An antibody Fv against Immunity protein 51

The starting design was an antibody Fv set against a largely acidic face of Immunity protein 51 from Actinomycetes, possibly a single domain of that protein.

Target sequence: MDGVEVAEIAPGEYSLSLAAGTTDVDDVISELGHEPNGYFWEGIVELLVRSEAPTLEGRFSSDPEAGAFYATSTDRNALDDLAVLLHAVAADGHRLRRLVKFAEANGFEFDD

Starting design: VH: EVQLVESGGGLIQPGGSLRLSCAASGFLLQWARMSWVRQAPGKGLEWVSVIKVLGQTYYADSVKGRFTISRDNSKNTLYLQMSSLRAEDTAVYYCARNRKARFEYWGQGTMVTVSS VL: DIQMTQSPFTLSASVGDRVTITCRASQSNNEYFNWYQQKPGKAPKLLIYAVDNLNSGVPSRFSGSESGTDFTLTISSLQPEDFATYYCQQEHRHRFTFGQGTKVEIK

Co-folded model of the target and the binder:
């Protein structure tokens, strides 16, 4: 649903995925001078967790690719909570713009 | 301008412990991916450890369980806590800022010598 | 982990020569293959990132290329300041691997 999915990939191990280049905000990403790839979305995740959900720090591992962002964990609830945040940004260009502006103000550099 | 300055190296006996520091300036370390890379005298480069923006850490197999990478964002300083040191840990230790799976900025290094 | 075999270990050349250094990777990962220059007593310096992109300030005589799992650094016309050791490097799943190094000596 909406390109953000959480699935069990092995007994007790879960993966969150977001297919890059398929979101409602891709044009906004490009307008802001970024690439809508998994590395950009890793940066968005880092910003969201640091600014809005610090209790998620340390509860998952990220593994971005050119075509998708992935996060893995044995803690499904952490990935479910992350999925809610990520979905909201992927559907809201105004929120995306605010996050990118926040990144610039803090000297954060996307790996896209 | 980005600068990275390592310190804390020295002579230590096998089995000992040592903490290296890397003072960063020109950027906020809390928003960066940082690594330690070492080079034994006369040898090549060997990656040691990385810490990502959200605090996930990864280690080379040769140091896993003995070394801990960490940071203090209020001091803009990266650390490498080394324990159970061995002669083969003798090296110059560099801190480096990562970007897109590469080491874009490097410090000048600090020498660690592990010898009886 | 991706294994890297760099060759040659040592290379002697004259100013103006074309110099070629090769790394063979056990797996291909074109997006994350990088080259570094290190002069004696100094920290390494990024030369080339993502196979063939020159880092800021790197002279255009340096270039990178790939063919399958072979990655090549070329210096088109060697200069006296190019005396250094060169390393290839790749990342896979948050772990980093360097080649063994190639020392370029100026005759």
């Amino acid at each position: 649903m909406d390109g953000v999915e959480v699935a069990e990939i092995a007994p007790g191990e879960y993966s969150l995925s977001l297919a890059a280049g398929t979101t409602d905000v891709d044009d906004v990403i490009s307008e802001l001078g970024h690439e809508p790839n998994g590395y950009f979305w890793e940066g968005i995740v880092e910003l969201l967790v640091r600014s809005e959900a610090p209790t998620l720090e340390g509860r998952f591992s990220s593994d971005p690719e050119a075509g998708a962002f992935y996060a893995t964990s044995t803690d499904r609830n952490a990935l479910d909570d992350l999925a809610v945040l990520l979905h909201a940004v992927a559907a809201d260009g105004h929120r995306l713009r605010r996050l990118v502006k926040f990144a610039e103000a803090n000297g954060f550099e996307f790996d896209d | 301008e980005v600068q990275l300055v390592e310190s804390g190296g020295g002579l230590i006996q096998p089995g000992g412990s040592l903490r290296l520091s890397c003072a960063a300036s020109g950027f906020l370390l809390q928003w960066a991916r940082m690594s330690w890379v070492r080079q034994a005298p006369g040898k090549g480069l060997e990656w040691v450890s990385v810490i990502k923006v959200l605090g996930q850490t990864y280690y080379a197999d040769s140091v896993k369980g003995r070394f801990t990478i960490s940071r203090d964002n209020s001091k803009n300083t990266l650390y490498l806590q080394m324990s159970s040191l061995r002669a083969e840990d003798t090296a110059v230790y560099y801190c480096a800022r990562n970007r897109k799976a590469r080491f874009e900025y490097w410090g000048q290094g600090t020498m660690v010598t592990v010898s009886s | 982990d991706i294994q890297m075999t760099q060759s040659p270990f040592t290379l002697s050349a004259s100013v103006g020569d074309r110099v070629t250094i090769t790394c063979r990777a056990s797996q291909s990962n074109n997006e994350y293959f990088n080259w570094y220059q290190q002069k004696p007593g100094k920290a390494p310096k990024l030369l080339i990132y993502a196979v063939d992109n020159l880092n800021s300030g790197v002279p255009s005589r340096f270039s990178g290329s790939e063919s399958g799992t072979d990655f090549t650094l070329t210096i088109s016309s060697l200069q006296p300041e190019d005396f250094a050791t060169y390393y290839c490097q790749q990342e896979h799943r948050h772990r980093f691997t360097f080649g063994q190094g190639t020392k370029v000596e100026i005759k």

Every structure and outcome here is a prediction, with no measured affinity behind it. Numbering runs sequentially along each chain; binder residues are marked VH or VL, and unmarked residues are the target's.

VH Trp31 lay against the target's Leu47, Arg50, Phe102, Asn106 and Phe108, and VH Leu54 against Glu46, Val49 and Glu57. Basic side chains met the acids, with VH Arg33 at Glu46 and Asp111, VH Lys52 at Glu42, and VH Arg97 and VH Arg99 at Glu109. VH Lys100 ran along Asp111 and Asp112, while VL reached Tyr39 and Ser62.

In the first trial, VH Q56E + VL E31D gave what was likely a better binder than the starting design. VH Gln56 had hydrogen-bonded to the backbone of Phe60; the glutamate instead lay against Ser61 and bonded to it and to the backbone of Ser62. The shorter VL Asp31 lost the bond to Tyr39. The new serine contacts may explain the gain, though neither change was tried alone. Both were carried forward.

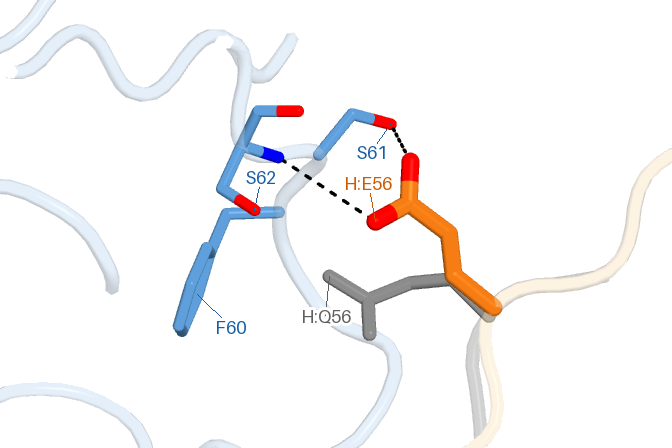
VH Q56E near Phe60, Ser61 and Ser62, with the old side chain gray, the new one orange and the target's residues blue. The close-ups each come from a single predicted structure, whose polar contacts are dashed; the text follows the consensus of the predictions, so the two can differ.

The VL E91R variant came next, and its predicted binding was stronger than that of the best design so far. VL Glu91 had made no lasting contact. Arginine reached Tyr39, formed a salt bridge with Asp111 and bonded to its backbone, while VH Arg33 gave up its own bridge to that aspartate. A long cation probably suited this acidic stretch better than another carboxylate. The change was kept, and this design became the basis for comparison.

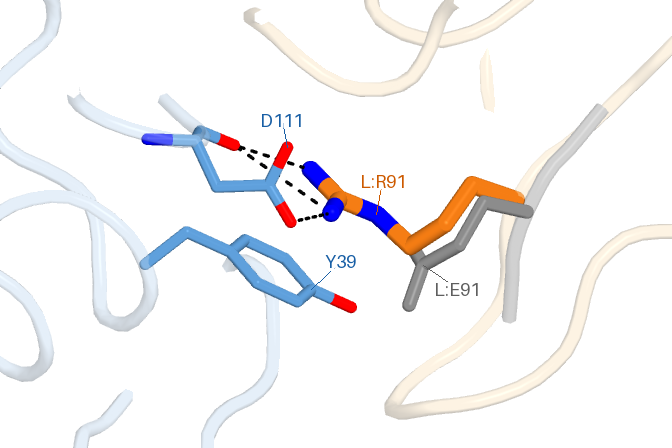
VL E91R with Tyr39 and Asp111, the old binder laid onto the new pose.

With VH R99K + VL R93Q, the modelled grip on the target loosened greatly. Lysine preserved the salt bridge from VH position 99 to Glu109. VL Arg93, however, had paired with Asp63 and bonded through its backbone to Tyr39, and glutamine held neither. That loss was the more plausible cause, although the trial did not separate the changes. Both were dropped.

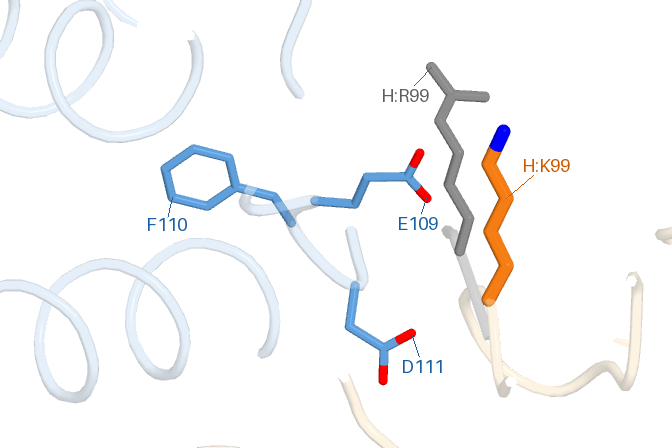
VH R99K beside Glu109, Phe110 and Asp111.

VH W31F likely made a far poorer binder and was discarded. The tryptophan had spanned Arg50, Phe102, Asn106 and Phe108; phenylalanine retained only Phe108 and added a backbone hydrogen bond with Glu109. The smaller ring apparently could not cover a patch that suited the broad indole.

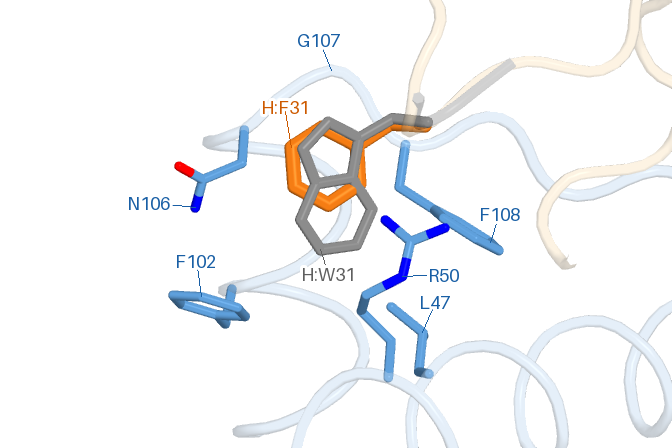
VH W31F among Leu47, Arg50, Phe102, Asn106, Gly107 and Phe108.

For VH K100H + VL R91M, computed binding was much weaker than that of the best design so far. VH Lys100 had bonded to the backbones of Gly33 and Phe110 and rested against Asp112. Histidine lost these contacts and lay against Tyr39 and Asp111, while VL Met91 kept none of the arginine's partners. Removing two positive charges near the target's acidic end probably contributed, in unknown shares, and neither change was kept.

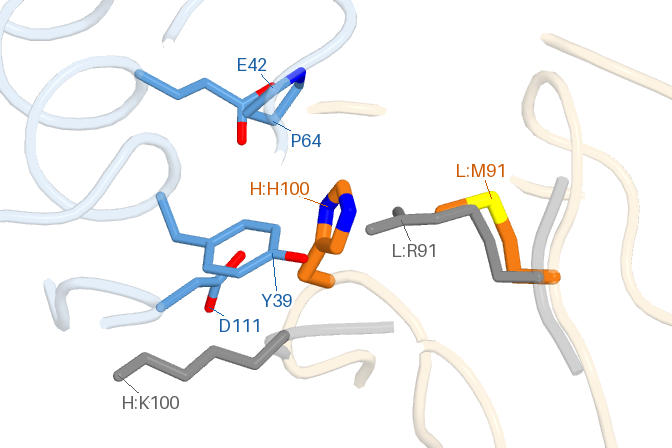
VH K100H + VL R91M with Tyr39, Glu42, Pro64 and Asp111, the old binder laid onto the new pose.

Under VH R99Q, the predicted grip neither tightened nor loosened appreciably. Glutamine still lay against Glu109, with a hydrogen bond replacing the salt bridge. The charge thus seemed dispensable, perhaps because VH Arg97 already paired with the same glutamate. The best design so far retained its arginine.

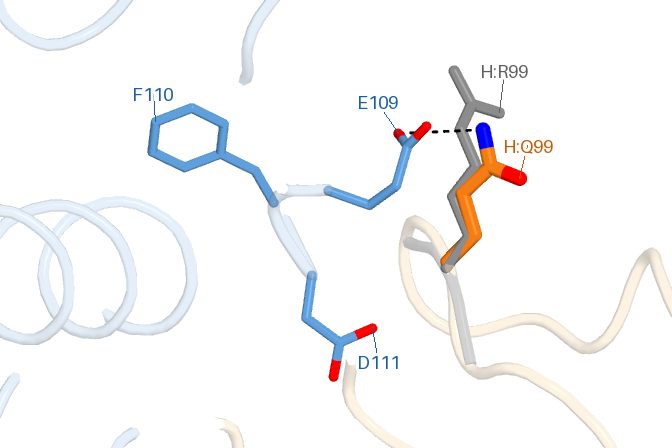
VH R99Q beside Glu109, Phe110 and Asp111.

VH L54M was expected to bind far more poorly and was set aside. Methionine touched Glu46 and Val49 just as leucine had, so the local contacts did not explain the drop. Elsewhere, VH Lys100 lost its bonds to Gly33 and Phe110, but any link was uncertain.

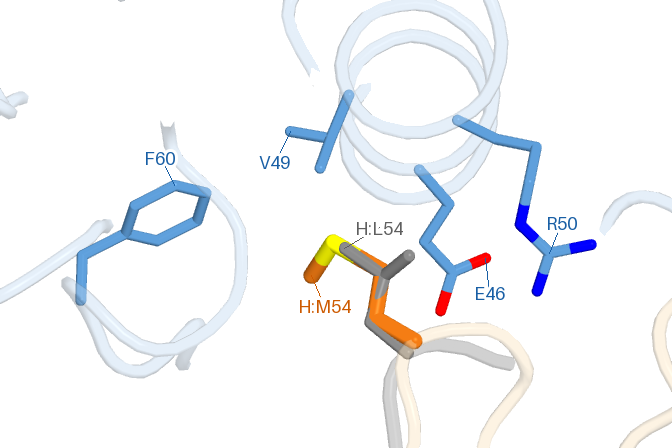
VH L54M near Glu46, Val49, Arg50 and Phe60.

Binding of the VH K100L variant was predicted to be much weaker, and the lysine stayed. Like histidine, leucine settled against Tyr39 and Asp111 and lost Gly33, Phe110 and Asp112. This trial showed that replacing the lysine could by itself be costly, probably because a greasy side chain offers neither charge nor a hydrogen-bond donor to this polar site.

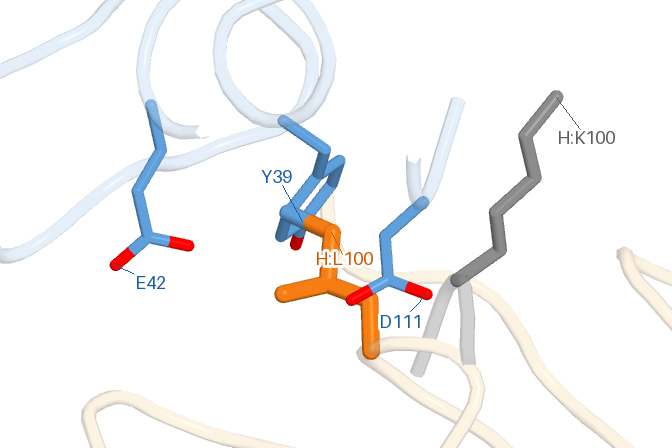
VH K100L with Tyr39, Glu42 and Asp111, the old binder laid onto the new pose.

The modelled grip of VH K100G loosened, and this change too was dropped. Of the lysine's contacts, only the hydrogen bond from the binder's backbone to Asp111 survived. The penalty was smaller than with leucine, which suggested that an ill-suited side chain here cost more than having none.

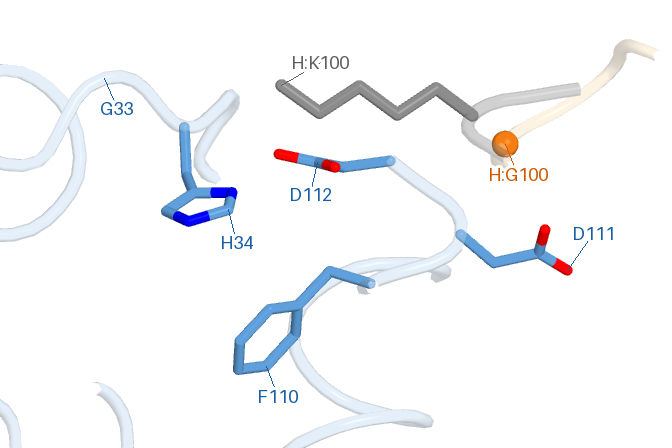
VH K100G near Gly33, His34, Phe110, Asp111 and Asp112.

VH A101N + VL H94Y likely yielded a poorer binder than the best design so far. VH Asn101 merely kept the alanine's backbone bond to Asp111. VL Tyr94 still touched Pro64 but exchanged the histidine's bond to the Ser62 backbone for one to Glu42. VH Lys100 and VL Arg91 also lost bonds to the target's backbone, so the added bulk may have unsettled neighbouring loops. The responsible change could not be identified, and neither was retained.

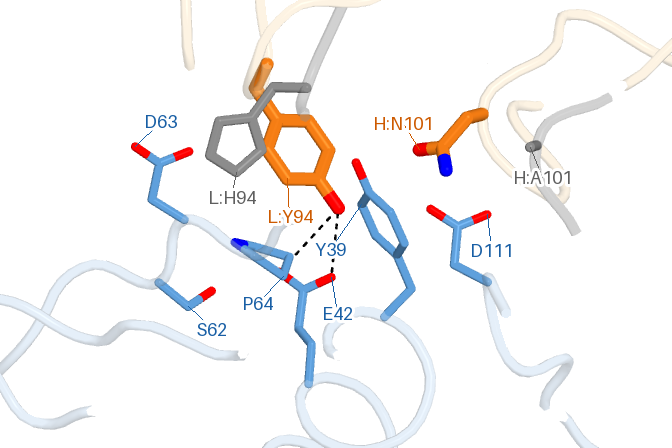
VL H94Y + VH A101N with Tyr39, Glu42, Ser62, Asp63, Pro64 and Asp111.

For VL R91V, predicted binding was weaker, and the arginine remained. Valine made no lasting contact where arginine had engaged Tyr39 and Asp111. Glutamate and methionine had also failed to engage them, so the position appeared to need positive charge as well as reach.

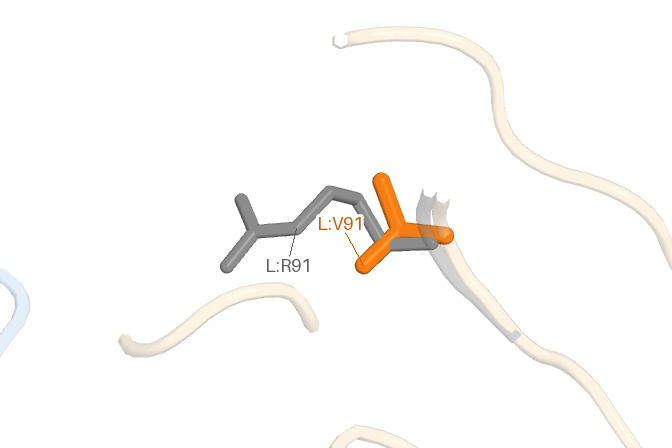
VL R91V, the old binder laid onto the new pose, with no target residue close enough to be drawn.

With VH L54F, the computed grip slackened sharply, and the change was not kept. The ring stayed on Glu46 but left Val49 for Leu47, Arg50 and Phe108. VH Gln30 and VH Trp31 lost Arg50, and VH Arg33 lost its salt bridge with Glu46. The phenylalanine seemed to gain its wider contact by displacing its neighbours.

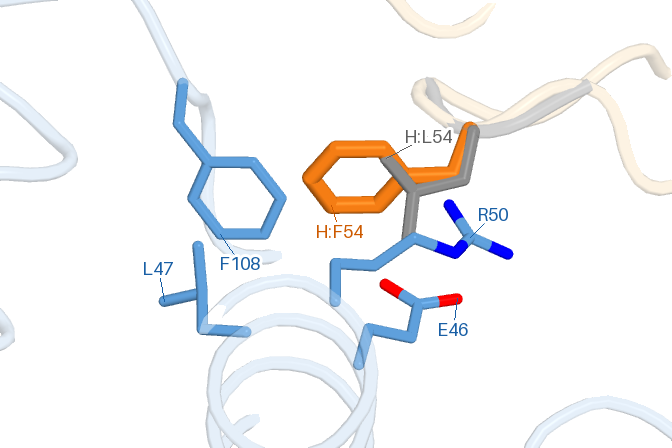
VH L54F with Glu46, Leu47, Arg50 and Phe108, the old binder laid onto the new pose.

VH R33S + VL R93P probably made a much poorer binder, and both changes were dropped. VH Arg33 had paired with Glu42 and Glu46, bonded to the Glu109 backbone and lain against Asp111; serine held none of these. VL Pro93, lacking both a charge and a backbone NH, only grazed Tyr39, Asp63 and Pro64. Either arginine's loss could have accounted for much of the decline.

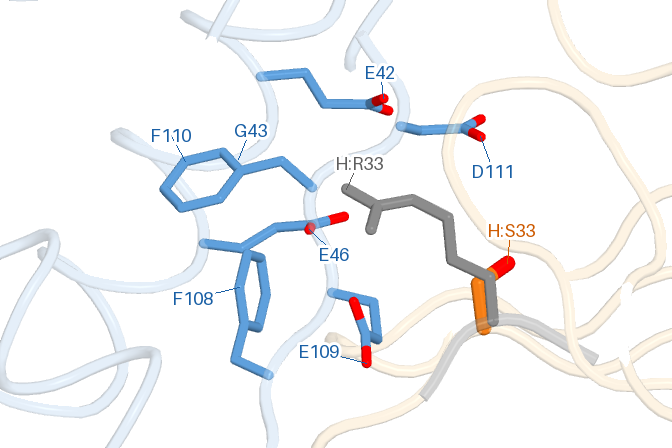
VH R33S near Glu42, Glu46, Phe108, Glu109 and Asp111.

The VH N98D + VL Y32H variant was predicted to bind more weakly and was not carried forward. VH Asn98 had only brushed Glu109, whereas aspartate put a negative charge near Asp111. VL His32 rested against Tyr39, where the tyrosine had only skimmed Asp112. Repulsion was a plausible cause, and VH Lys100 again lost Gly33 and Phe110, but neither change was isolated.

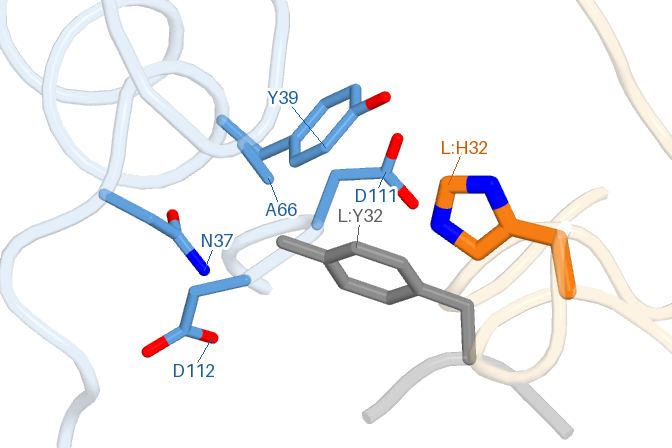
VL Y32H near Asn37, Tyr39, Asp111 and Asp112.

The expected grip of VH L54A + VH R99D loosened, leaving the best design so far in place. Alanine still touched Glu46 and Val49, while aspartate turned the salt bridge with Glu109 into a meeting of like charges. Since neutral glutamine had been tolerated there, repulsion may have mattered more than the lost bridge. The smaller alanine could also have contributed.

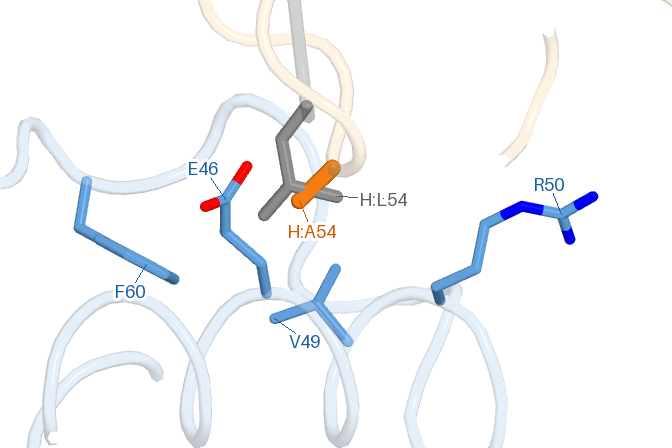
VH L54A near Glu46, Val49, Arg50 and Phe60.

The best design overall came from the second trial and carried VH Q56E + VL E31D + VL E91R. It was predicted to bind far better than the start, with a confidently modelled interface.

Final design: VH: EVQLVESGGGLIQPGGSLRLSCAASGFLLQWARMSWVRQAPGKGLEWVSVIKVLGETYYADSVKGRFTISRDNSKNTLYLQMSSLRAEDTAVYYCARNRKARFEYWGQGTMVTVSS VL: DIQMTQSPFTLSASVGDRVTITCRASQSNNDYFNWYQQKPGKAPKLLIYAVDNLNSGVPSRFSGSESGTDFTLTISSLQPEDFATYYCQQRHRHRFTFGQGTKVEIK

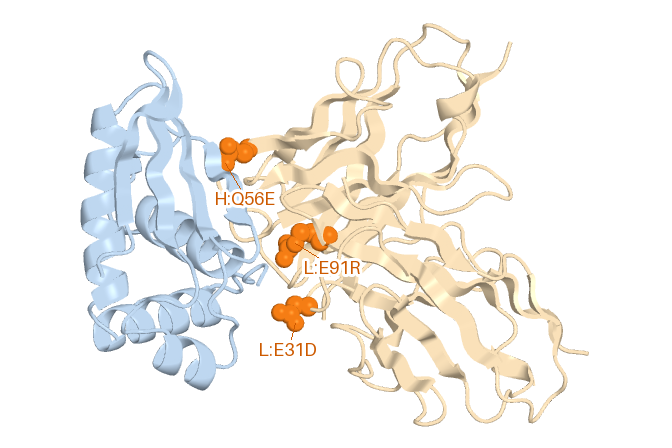
The whole final complex, with the target pale blue, the binder pale orange and the side chains that differ from the start as orange spheres.

For this target, the predictions favored long basic side chains facing its acidic surface. The clearest cases were VL Arg91 at Tyr39 and Asp111, and VH Lys100 reaching Gly33 and Asp112. VH Arg33 at Glu42 and Glu46, and VL Arg93 at Asp63, also appeared important, though they were replaced only in paired changes. VH position 99 accepted either arginine or glutamine against Glu109. The patch around Phe102 and Phe108 favored the broad ring of VH Trp31, and the site at Glu46 and Val49 favored VH Leu54 over methionine or phenylalanine. Glutamate at VH position 56 seemed to suit Ser61 and Ser62, although it arrived with a second change.

The predictions argued against acids near Glu109 and Asp111, uncharged replacements at VL position 91 or VH position 100, a smaller ring at VH position 31, and extra bulk at VH position 54.